# Mutating a nanobody against isochorismatase

The target was an isochorismatase sequence, and the site on it was a largely helical surface mixing hydrophobic and charged side chains.

Target sequence: MSQGKLIYDIADFYAEIAAILRITTEELAEFESPQEAGVDSVRLLTLSEKWRKRGIDVSFMELAERPGFTAWWELLSARMPVTECEHP

Starting nanobody: EVQLVESGGGLVQPGGSLRLSCAASGYSLSGNIMGWYRQAPGKGREFVAAIILGGYTQYADSVKGRFTISRDNSKNTVYLQMNSLRAEDTAVYYCAAPGGAGPWEFYWGQGTQVTVSS

The two are predicted to dock like this:
């Protein structure tokens, strides 16, 4: 039942991208864009599906048209579901 | 040279249906990704739907349940079936395909006008 973390924050965002790339968040921070860090179309699709399963309605195409981490985070933030006290 | 050509737009009453087509040349749909965007007057371009590797589909929440994206690989064509149309769906609809010189570059069609009005 444990609800775990209730809020998906920017640290979770970077950790998830770093995990899909199999690098640390410190290593990820050295890149200026997801493209430079090595996010290819397969990884991009995987990320979009992971976020959609969290209820964050972002698509592969919308991520692909945005070249930077900041733009991605802004998109995700705008699409996050309204969080209430949820009970599993 | 990649060319994407949309067709099927027109004037329809609220609650009506339209089917848009996007014929691709120089770009193989099998194993690739295609999507639809739309742009209403005075607004930015917004994502509508995509069909992805393995036949998975993604839809914007605003059209989910009303629009269906599909493809016919033998005709190298992607379709957007639009049902239960509303005035808010009025826009120029564009098909788009990533993959030019890099995976993040998009090819765009010329667009087809959809007008939903009584």
């Amino acid at each position: 039942m444990s609800q775990g973390k209730l809020i998906y924050d920017i640290a979770d965002f970077y950790a998830e991208i770093a995990a899909i790339l199999r690098i640390t968040t410190e290593e990820l921070a050295e890149f200026e864009s997801p493209q430079e860090a090595g996010v290819d179309s397969v990884r991009l699709l995987t990320l979009s599906e992971k976020w959609r399963k969290r209820g964050i309605d972002v698509s592969f195409m919308e991520l692909a048209e945005r070249p930077g981490f900041t733009a991605w985070w802004e998109l995700l933030s705008a699409r996050m579901p309204v969080t209430e006290c949820e009970h599993p | 040279e990649v060319q994407l050509v949309e067709s099927g737009g027109g004037l329809v009453q609220p609650g009506g249906s339209l089917r848009l087509s996007c014929a691709a040349s120089g770009y193989s749909l099998s194993g690739n990704i295609m999507g639809w965007y739309r742009q209403a007057p005075g607004k930015g371009r917004e994502f509508v739907a995509a069909i992805i590797l393995g036949g998975y589909t993604q839809y914007a929440d605003s059209v989910k349940g009303r629009f269906t994206i599909s493809r016919d690989n033998s005709k190298n064509t992607v379709y957007l079936q639009m049902n239960s149309l509303r005035a808010e769906d009025t826009a120029v609809y564009y098909c788009a395909a990533p993959g030019g010189a890099g995976p993040w570059e998009f090819y765009w069609g010329q667009g087809t006008q959809v007008t939903v009005s009584s």

Every structure and binding effect described here was predicted by computation, not measured. Residues are numbered sequentially along each chain, without an antibody numbering scheme. Each mutant was made from, and compared with, the best design so far, called the template.

## Glycine 35 to asparagine

The binder's Gly35, in CDR1, only grazed target Met61. Mutating it to asparagine yielded a binder predicted to grip the target far less firmly than the template. No reliable binding arrangement emerged, perhaps because the added amide crowded the methionine.

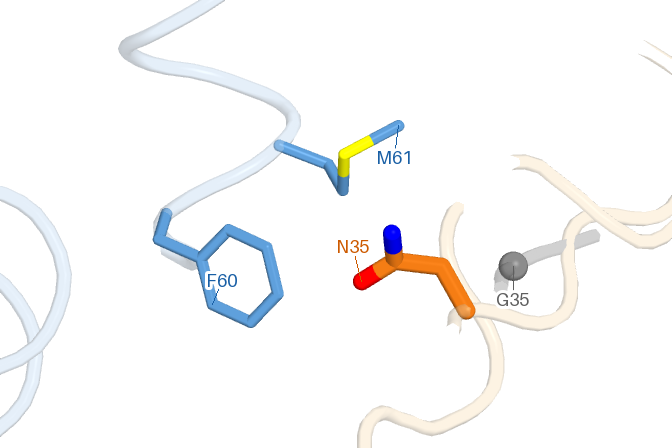
Glycine 35 to asparagine near target Phe60 and Met61, with the old side chain gray, the new one orange and target residues blue. These views use one predicted model apiece and draw its polar contacts as dashes; the discussion ignores those that don't recur across predictions.

## Glycine 35 to leucine

Leucine offered a hydrophobic partner for target Met61 in place of the same glycine. Introducing it sharply lowered the predicted affinity. The complex could not be modelled with confidence, suggesting that polarity alone had not been asparagine's problem.

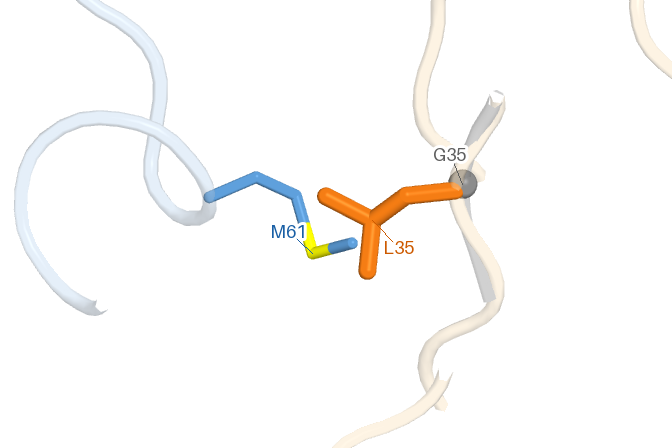
Glycine 35 to leucine, overlaid on the template's pose, beside target Met61.

## Alanine 96 to glutamine

The binder's Ala96, at the base of CDR3, also lay just within reach of target Met61. The glutamine variant was predicted to be a much weaker binder. Its placement was uncertain, and a long polar side chain probably fitted poorly in a space suited to a methyl group.

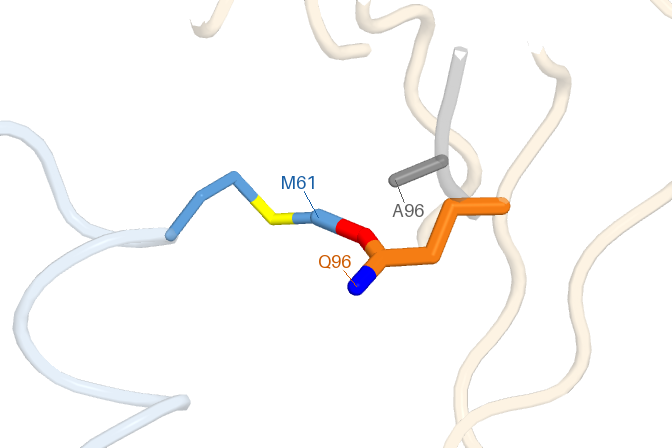
Alanine 96 to glutamine beside target Met61.

## Glycine 35 to lysine

Lysine put a flexible, positively charged chain where the binder's Gly35 had skimmed target Met61. Modelled with the target, this variant was seemingly a far weaker binder. It found no convincing position, so any attraction to nearby target Glu62 apparently failed to offset the added bulk.

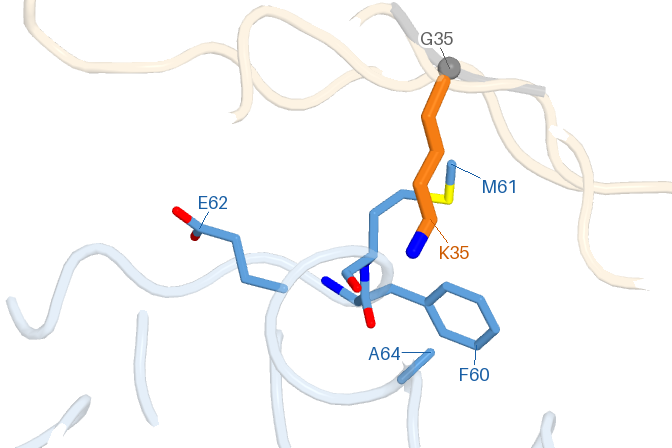
Glycine 35 to lysine, overlaid on the template's pose, with target Phe60, Met61, Glu62 and Ala64.

## Glutamine 58 to histidine

The binder's Gln58, in CDR2, hydrogen-bonded to target Ser48, Glu49 and the backbone of Phe60, and rested against Ser59. With histidine there, the binder ended up binding far worse in the prediction. No dependable complex formed. Histidine can make hydrogen bonds, but its rigid ring probably could not match the amide's reach and geometry.

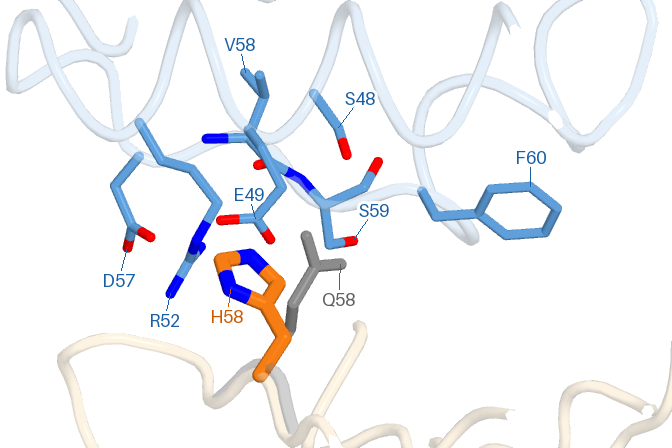
Glutamine 58 to histidine, overlaid on the template's pose, among target Ser48, Glu49, Ser59 and Phe60.

## Glycine 35 to tryptophan

Tryptophan, the largest side chain, replaced the binder's Gly35 at the edge of target Met61. This yielded a binder expected to hold the target much less firmly. The model offered no trustworthy arrangement, consistent with a shortage of room.

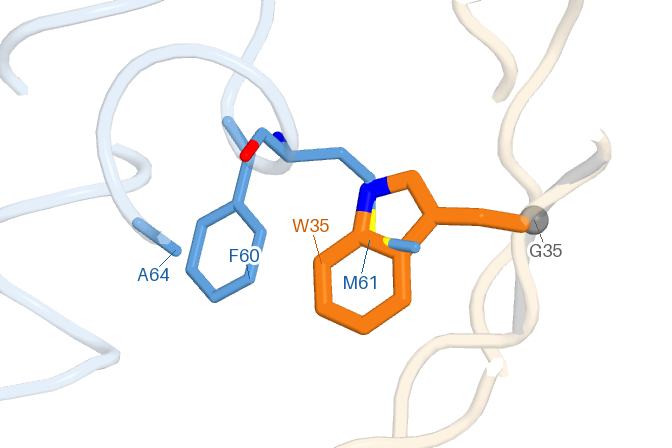
Glycine 35 to tryptophan, overlaid on the template's pose, near target Phe60, Met61 and Ala64.

## Isoleucine 33 to tryptophan

The binder's Ile33, in CDR1, lay against target Phe60. Introducing tryptophan greatly reduced the computed affinity. The binder no longer docked convincingly. Aromatic rings can pair well, but the indole was probably too broad for this space.

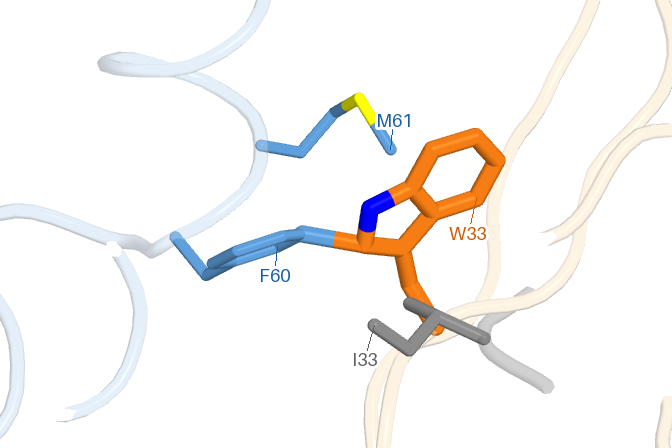
Isoleucine 33 to tryptophan beside target Phe60 and Met61.

## Isoleucine 52 to leucine

The binder's Ile52, in CDR2, touched target Leu45 and Phe60. The leucine variant was predicted to be a far stronger binder and became the template.

Leu52 kept only the Phe60 contact, but elsewhere the binder's Leu53 reached target Ser41, its Pro103 met target Leu44, and its Trp104 met target Pro34. Leucine branches one carbon farther from the backbone than isoleucine, which may have let the surrounding loops settle more closely.

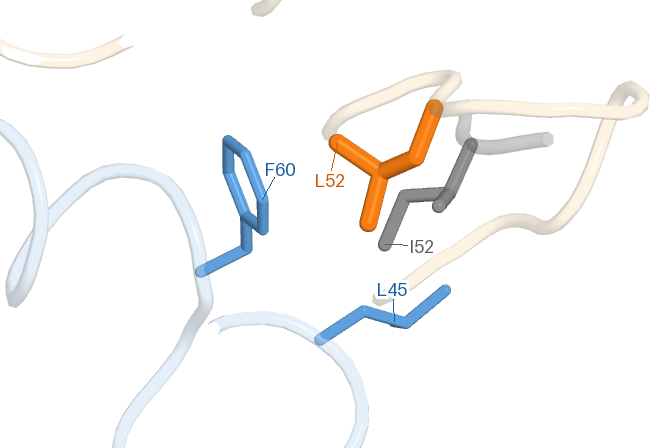
Isoleucine 52 to leucine with target Leu45 and Phe60.

## Tyrosine 56 to tryptophan

The binder's Tyr56, in CDR2, leaned on target Leu45 and Glu49 and hydrogen-bonded to that glutamate. The tryptophan variant, modelled in complex, appeared to bind far more weakly. Its position was unresolved. The larger ring lacks tyrosine's hydroxyl and probably could not combine the same packing and hydrogen bond.

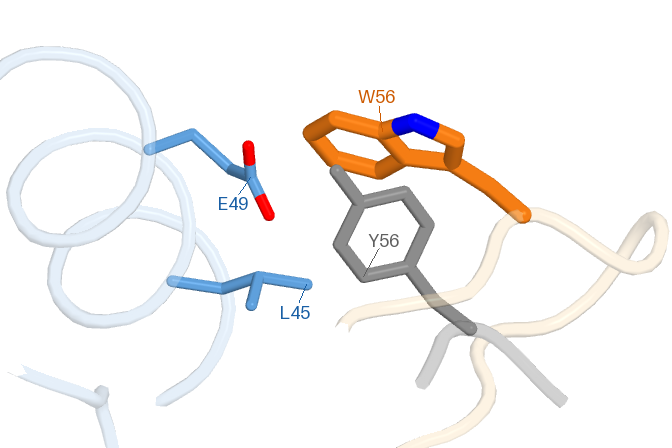
Tyrosine 56 to tryptophan with target Leu45 and Glu49.

## Glycine 35 to serine

In the Leu52 template, the binder's Gly35 still only brushed target Met61. With serine in its place, predicted binding ended up far worse. Again no credible complex emerged. Since even this small residue fared like the larger ones, the position seemed to need glycine's lack of a side chain, or possibly its backbone freedom.

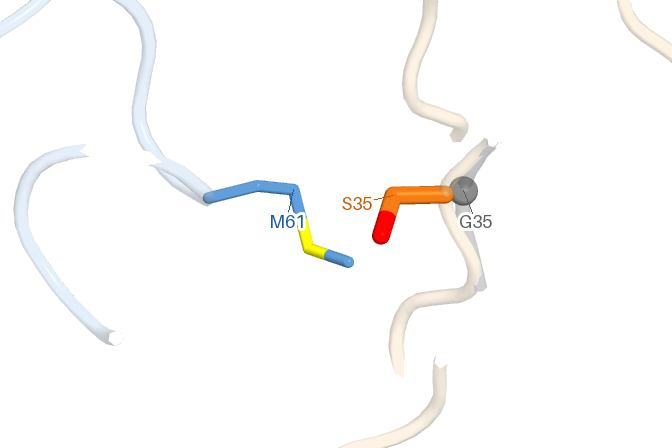
Glycine 35 to serine, overlaid on the template's pose, beside target Met61.

## Proline 98 to leucine

The binder's Pro98, in CDR3, had touched target Met61 in the starting design but made no consistent contact in the template. Mutating it to leucine yielded a binder predicted to grip more firmly, and the mutation was carried forward. Leu98 nestled against target Phe60 and Met61, so its longer hydrophobic side chain probably covered surface that proline could not.

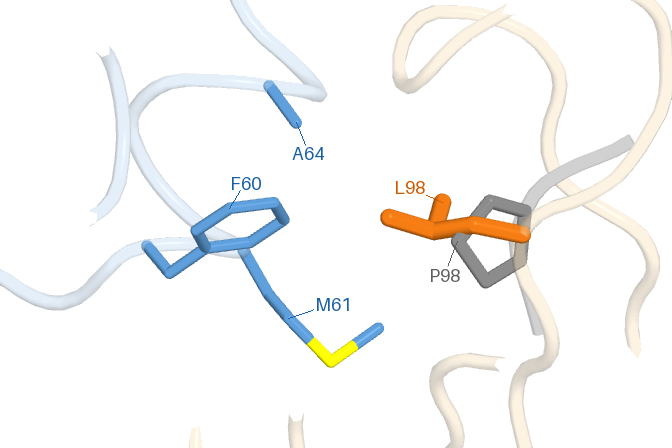
Proline 98 to leucine with target Phe60, Met61 and Ala64.

## Serine 28 to threonine

The binder's Ser28, in CDR1, had no lasting contact with the target. Introducing threonine lowered the predicted affinity substantially.

Thr28 made no steady contact either. The binder's Ala50 and Gln58 gained contact with target Phe60, while its Leu98 and Pro103 lost it, and Pro103 also left target Leu44. These distant shifts did not explain how one methyl group could cost so much.

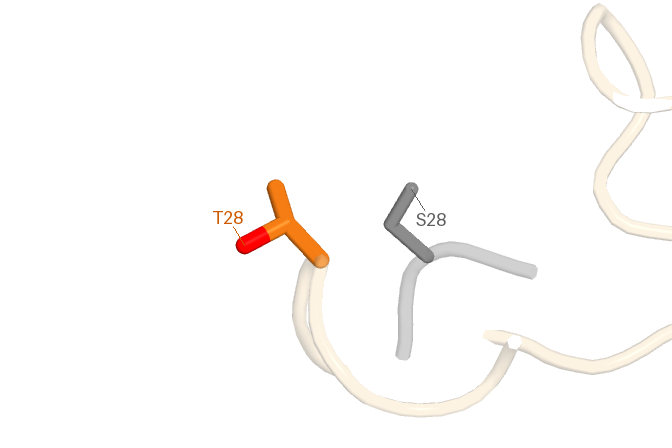
Serine 28 to threonine, with the template overlaid on the mutant's pose and no target residue close enough to draw.

## Phenylalanine 106 to isoleucine

The binder's Phe106, in CDR3, covered target Met61, Ala64 and Glu65. The isoleucine variant was a much weaker binder by prediction.

Ile106 kept Ala64 and Glu65 but lost Met61. The binder's Leu98 shifted from target Phe60 to Ala64, and its Asp61 lost a backbone hydrogen bond to target Asp57. New contacts from binder Ala50 and Gln58 to target Phe60 did not compensate. The ring's reach to the methionine probably helped seat the whole interface.

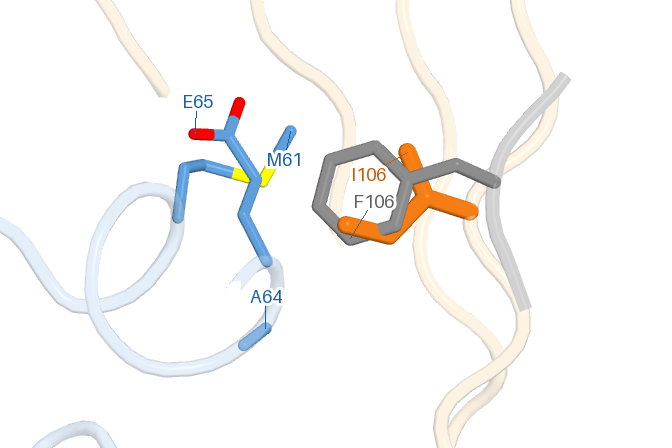
Phenylalanine 106 to isoleucine with target Met61, Ala64 and Glu65.

## Glutamine 58 to phenylalanine

The binder's Gln58 retained its hydrogen bonds to target Ser48, Glu49 and the Phe60 backbone, and now touched target Arg52. In the model, the phenylalanine variant seemed a far weaker binder. It had no well-defined placement. Phenylalanine's ring cannot supply those bonds and, like histidine's, probably fitted badly where a slender amide had been.

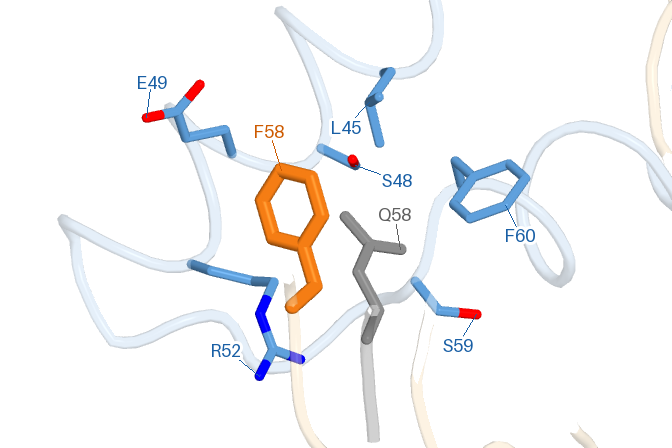
Glutamine 58 to phenylalanine among target Ser48, Glu49, Arg52 and Phe60.

## Leucine 53 to phenylalanine

The binder's Leu53, in CDR2, touched only target Ser41. With phenylalanine there, the binder ended up with better predicted binding and became the template.

Phe53 spanned target Ser41, Leu45 and Phe60. The binder's Pro103 traded target Leu44 and Phe60 for Gln35, its Leu98 left target Phe60, and its Trp104 gained target Ser41. The ring's wider hydrophobic coverage apparently outweighed the lost contacts.

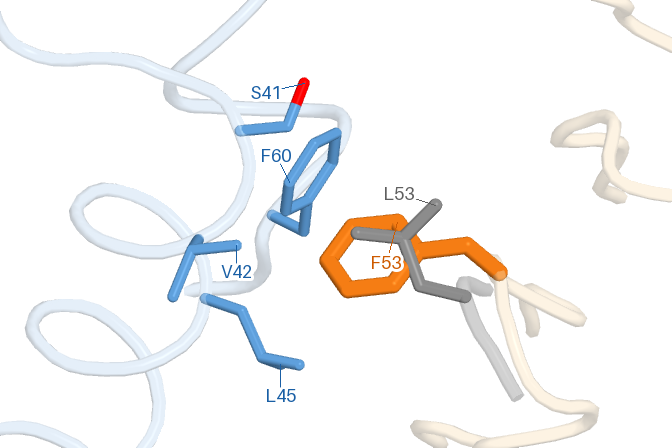
Leucine 53 to phenylalanine with target Ser41, Val42, Leu45 and Phe60.

## Leucine 52 to valine

The binder's Leu52 rested against target Phe60. Shortening it to valine yielded a binder with a far looser predicted grip.

Val52 still touched Phe60, but neighbouring Phe53 lost all its target partners, despite gains by the binder's Ala50, Gln58 and Trp104. Valine, like the original isoleucine, branches next to the backbone. That both trailed leucine suggested that this shape positioned CDR2 less well.

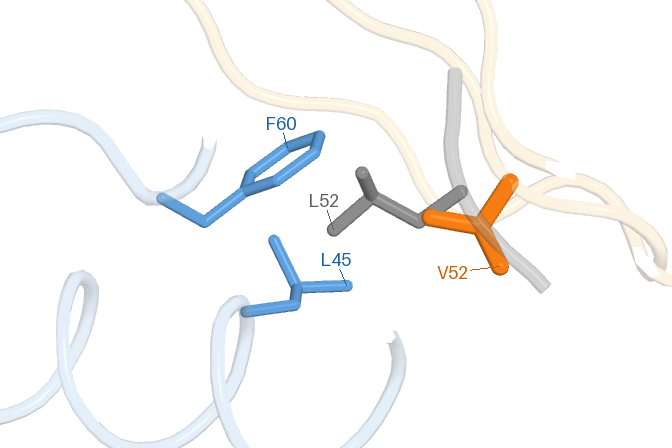
Leucine 52 to valine, with the template overlaid on the mutant's pose, near target Leu45 and Phe60.

## Serine 28 to threonine in the Phe53 template

The binder's Ser28 still lacked a steady target partner. Introducing threonine this time left the predicted affinity about unchanged, and serine was kept. Thr28 also stayed clear of the target. The earlier penalty may have depended on the template or reflected uncertainty in the modelling.

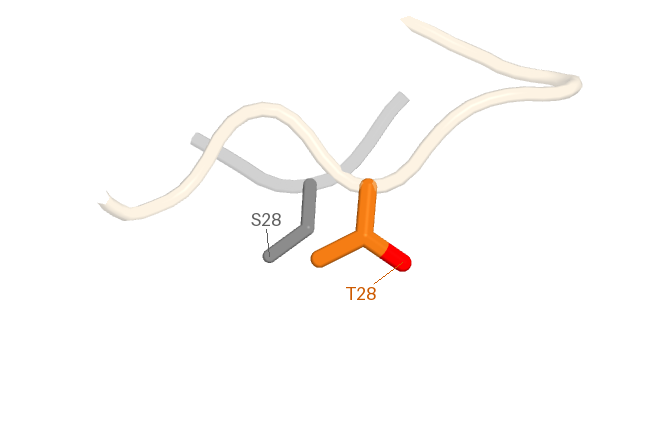
Serine 28 to threonine, with no target residue close enough to draw.

## Proline 103 to isoleucine

The binder's Pro103, in CDR3, touched target Gln35. The isoleucine variant was little different in predicted binding, and the template stood.

Ile103 met target Ser41 instead, while the binder's Trp104 moved from Ser41 to Gln35 and its Leu98 moved from target Met61 to Phe60. The loop seemed to have exchanged contacts without net gain.

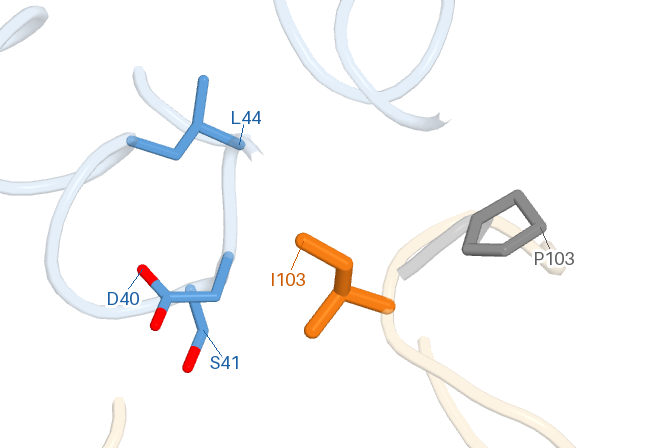
Proline 103 to isoleucine, with the template overlaid on the mutant's pose, near target Asp40, Ser41 and Leu44.

## The resulting design

The best design combined isoleucine 52 to leucine, proline 98 to leucine and leucine 53 to phenylalanine. It was predicted to bind far better than the starting nanobody, with a confidently modelled interface.

Final sequence: EVQLVESGGGLVQPGGSLRLSCAASGYSLSGNIMGWYRQAPGKGREFVAAILFGGYTQYADSVKGRFTISRDNSKNTVYLQMNSLRAEDTAVYYCAALGGAGPWEFYWGQGTQVTVSS

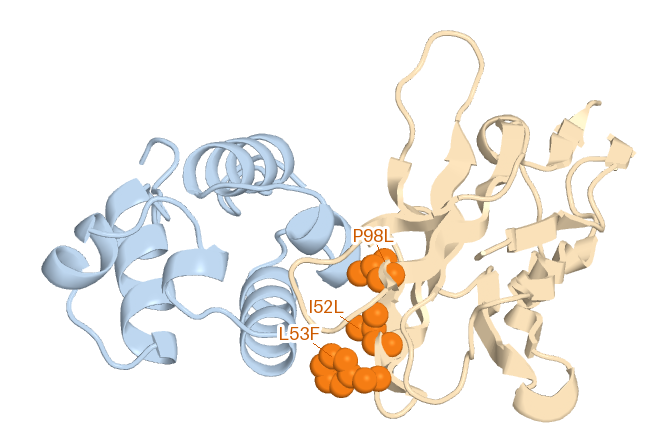
The whole final complex, with the target pale blue, the binder pale orange and the side chains that differ from the start as orange spheres.

## What the target wants from a binder

The predictions favored close hydrophobic packing around target Phe60 and Met61. On the binder, that meant isoleucine rather than tryptophan at 33, leucine rather than isoleucine or valine at 52, leucine at 98, and phenylalanine at 53 and 106. The binder's Tyr37 and Phe47 also flanked target Met61, and its Trp104 covered target Leu44, Phe60 and Ala64, although no mutant tested these three.

Beside this patch, the predictions favored precise hydrogen bonding: binder Gln58 to target Ser48, Glu49 and the Phe60 backbone, and binder Tyr56 to target Glu49. They disfavored rings at binder position 58, tryptophan at 56, glutamine in place of Ala96, and every side chain tried in place of Gly35. Position 103 accepted proline or isoleucine, while threonine at 28 offered no benefit. Added bulk was favored at 53 and 98, where there was apparently room, but the small residues at 35 and 96, next to target Met61, were best left small.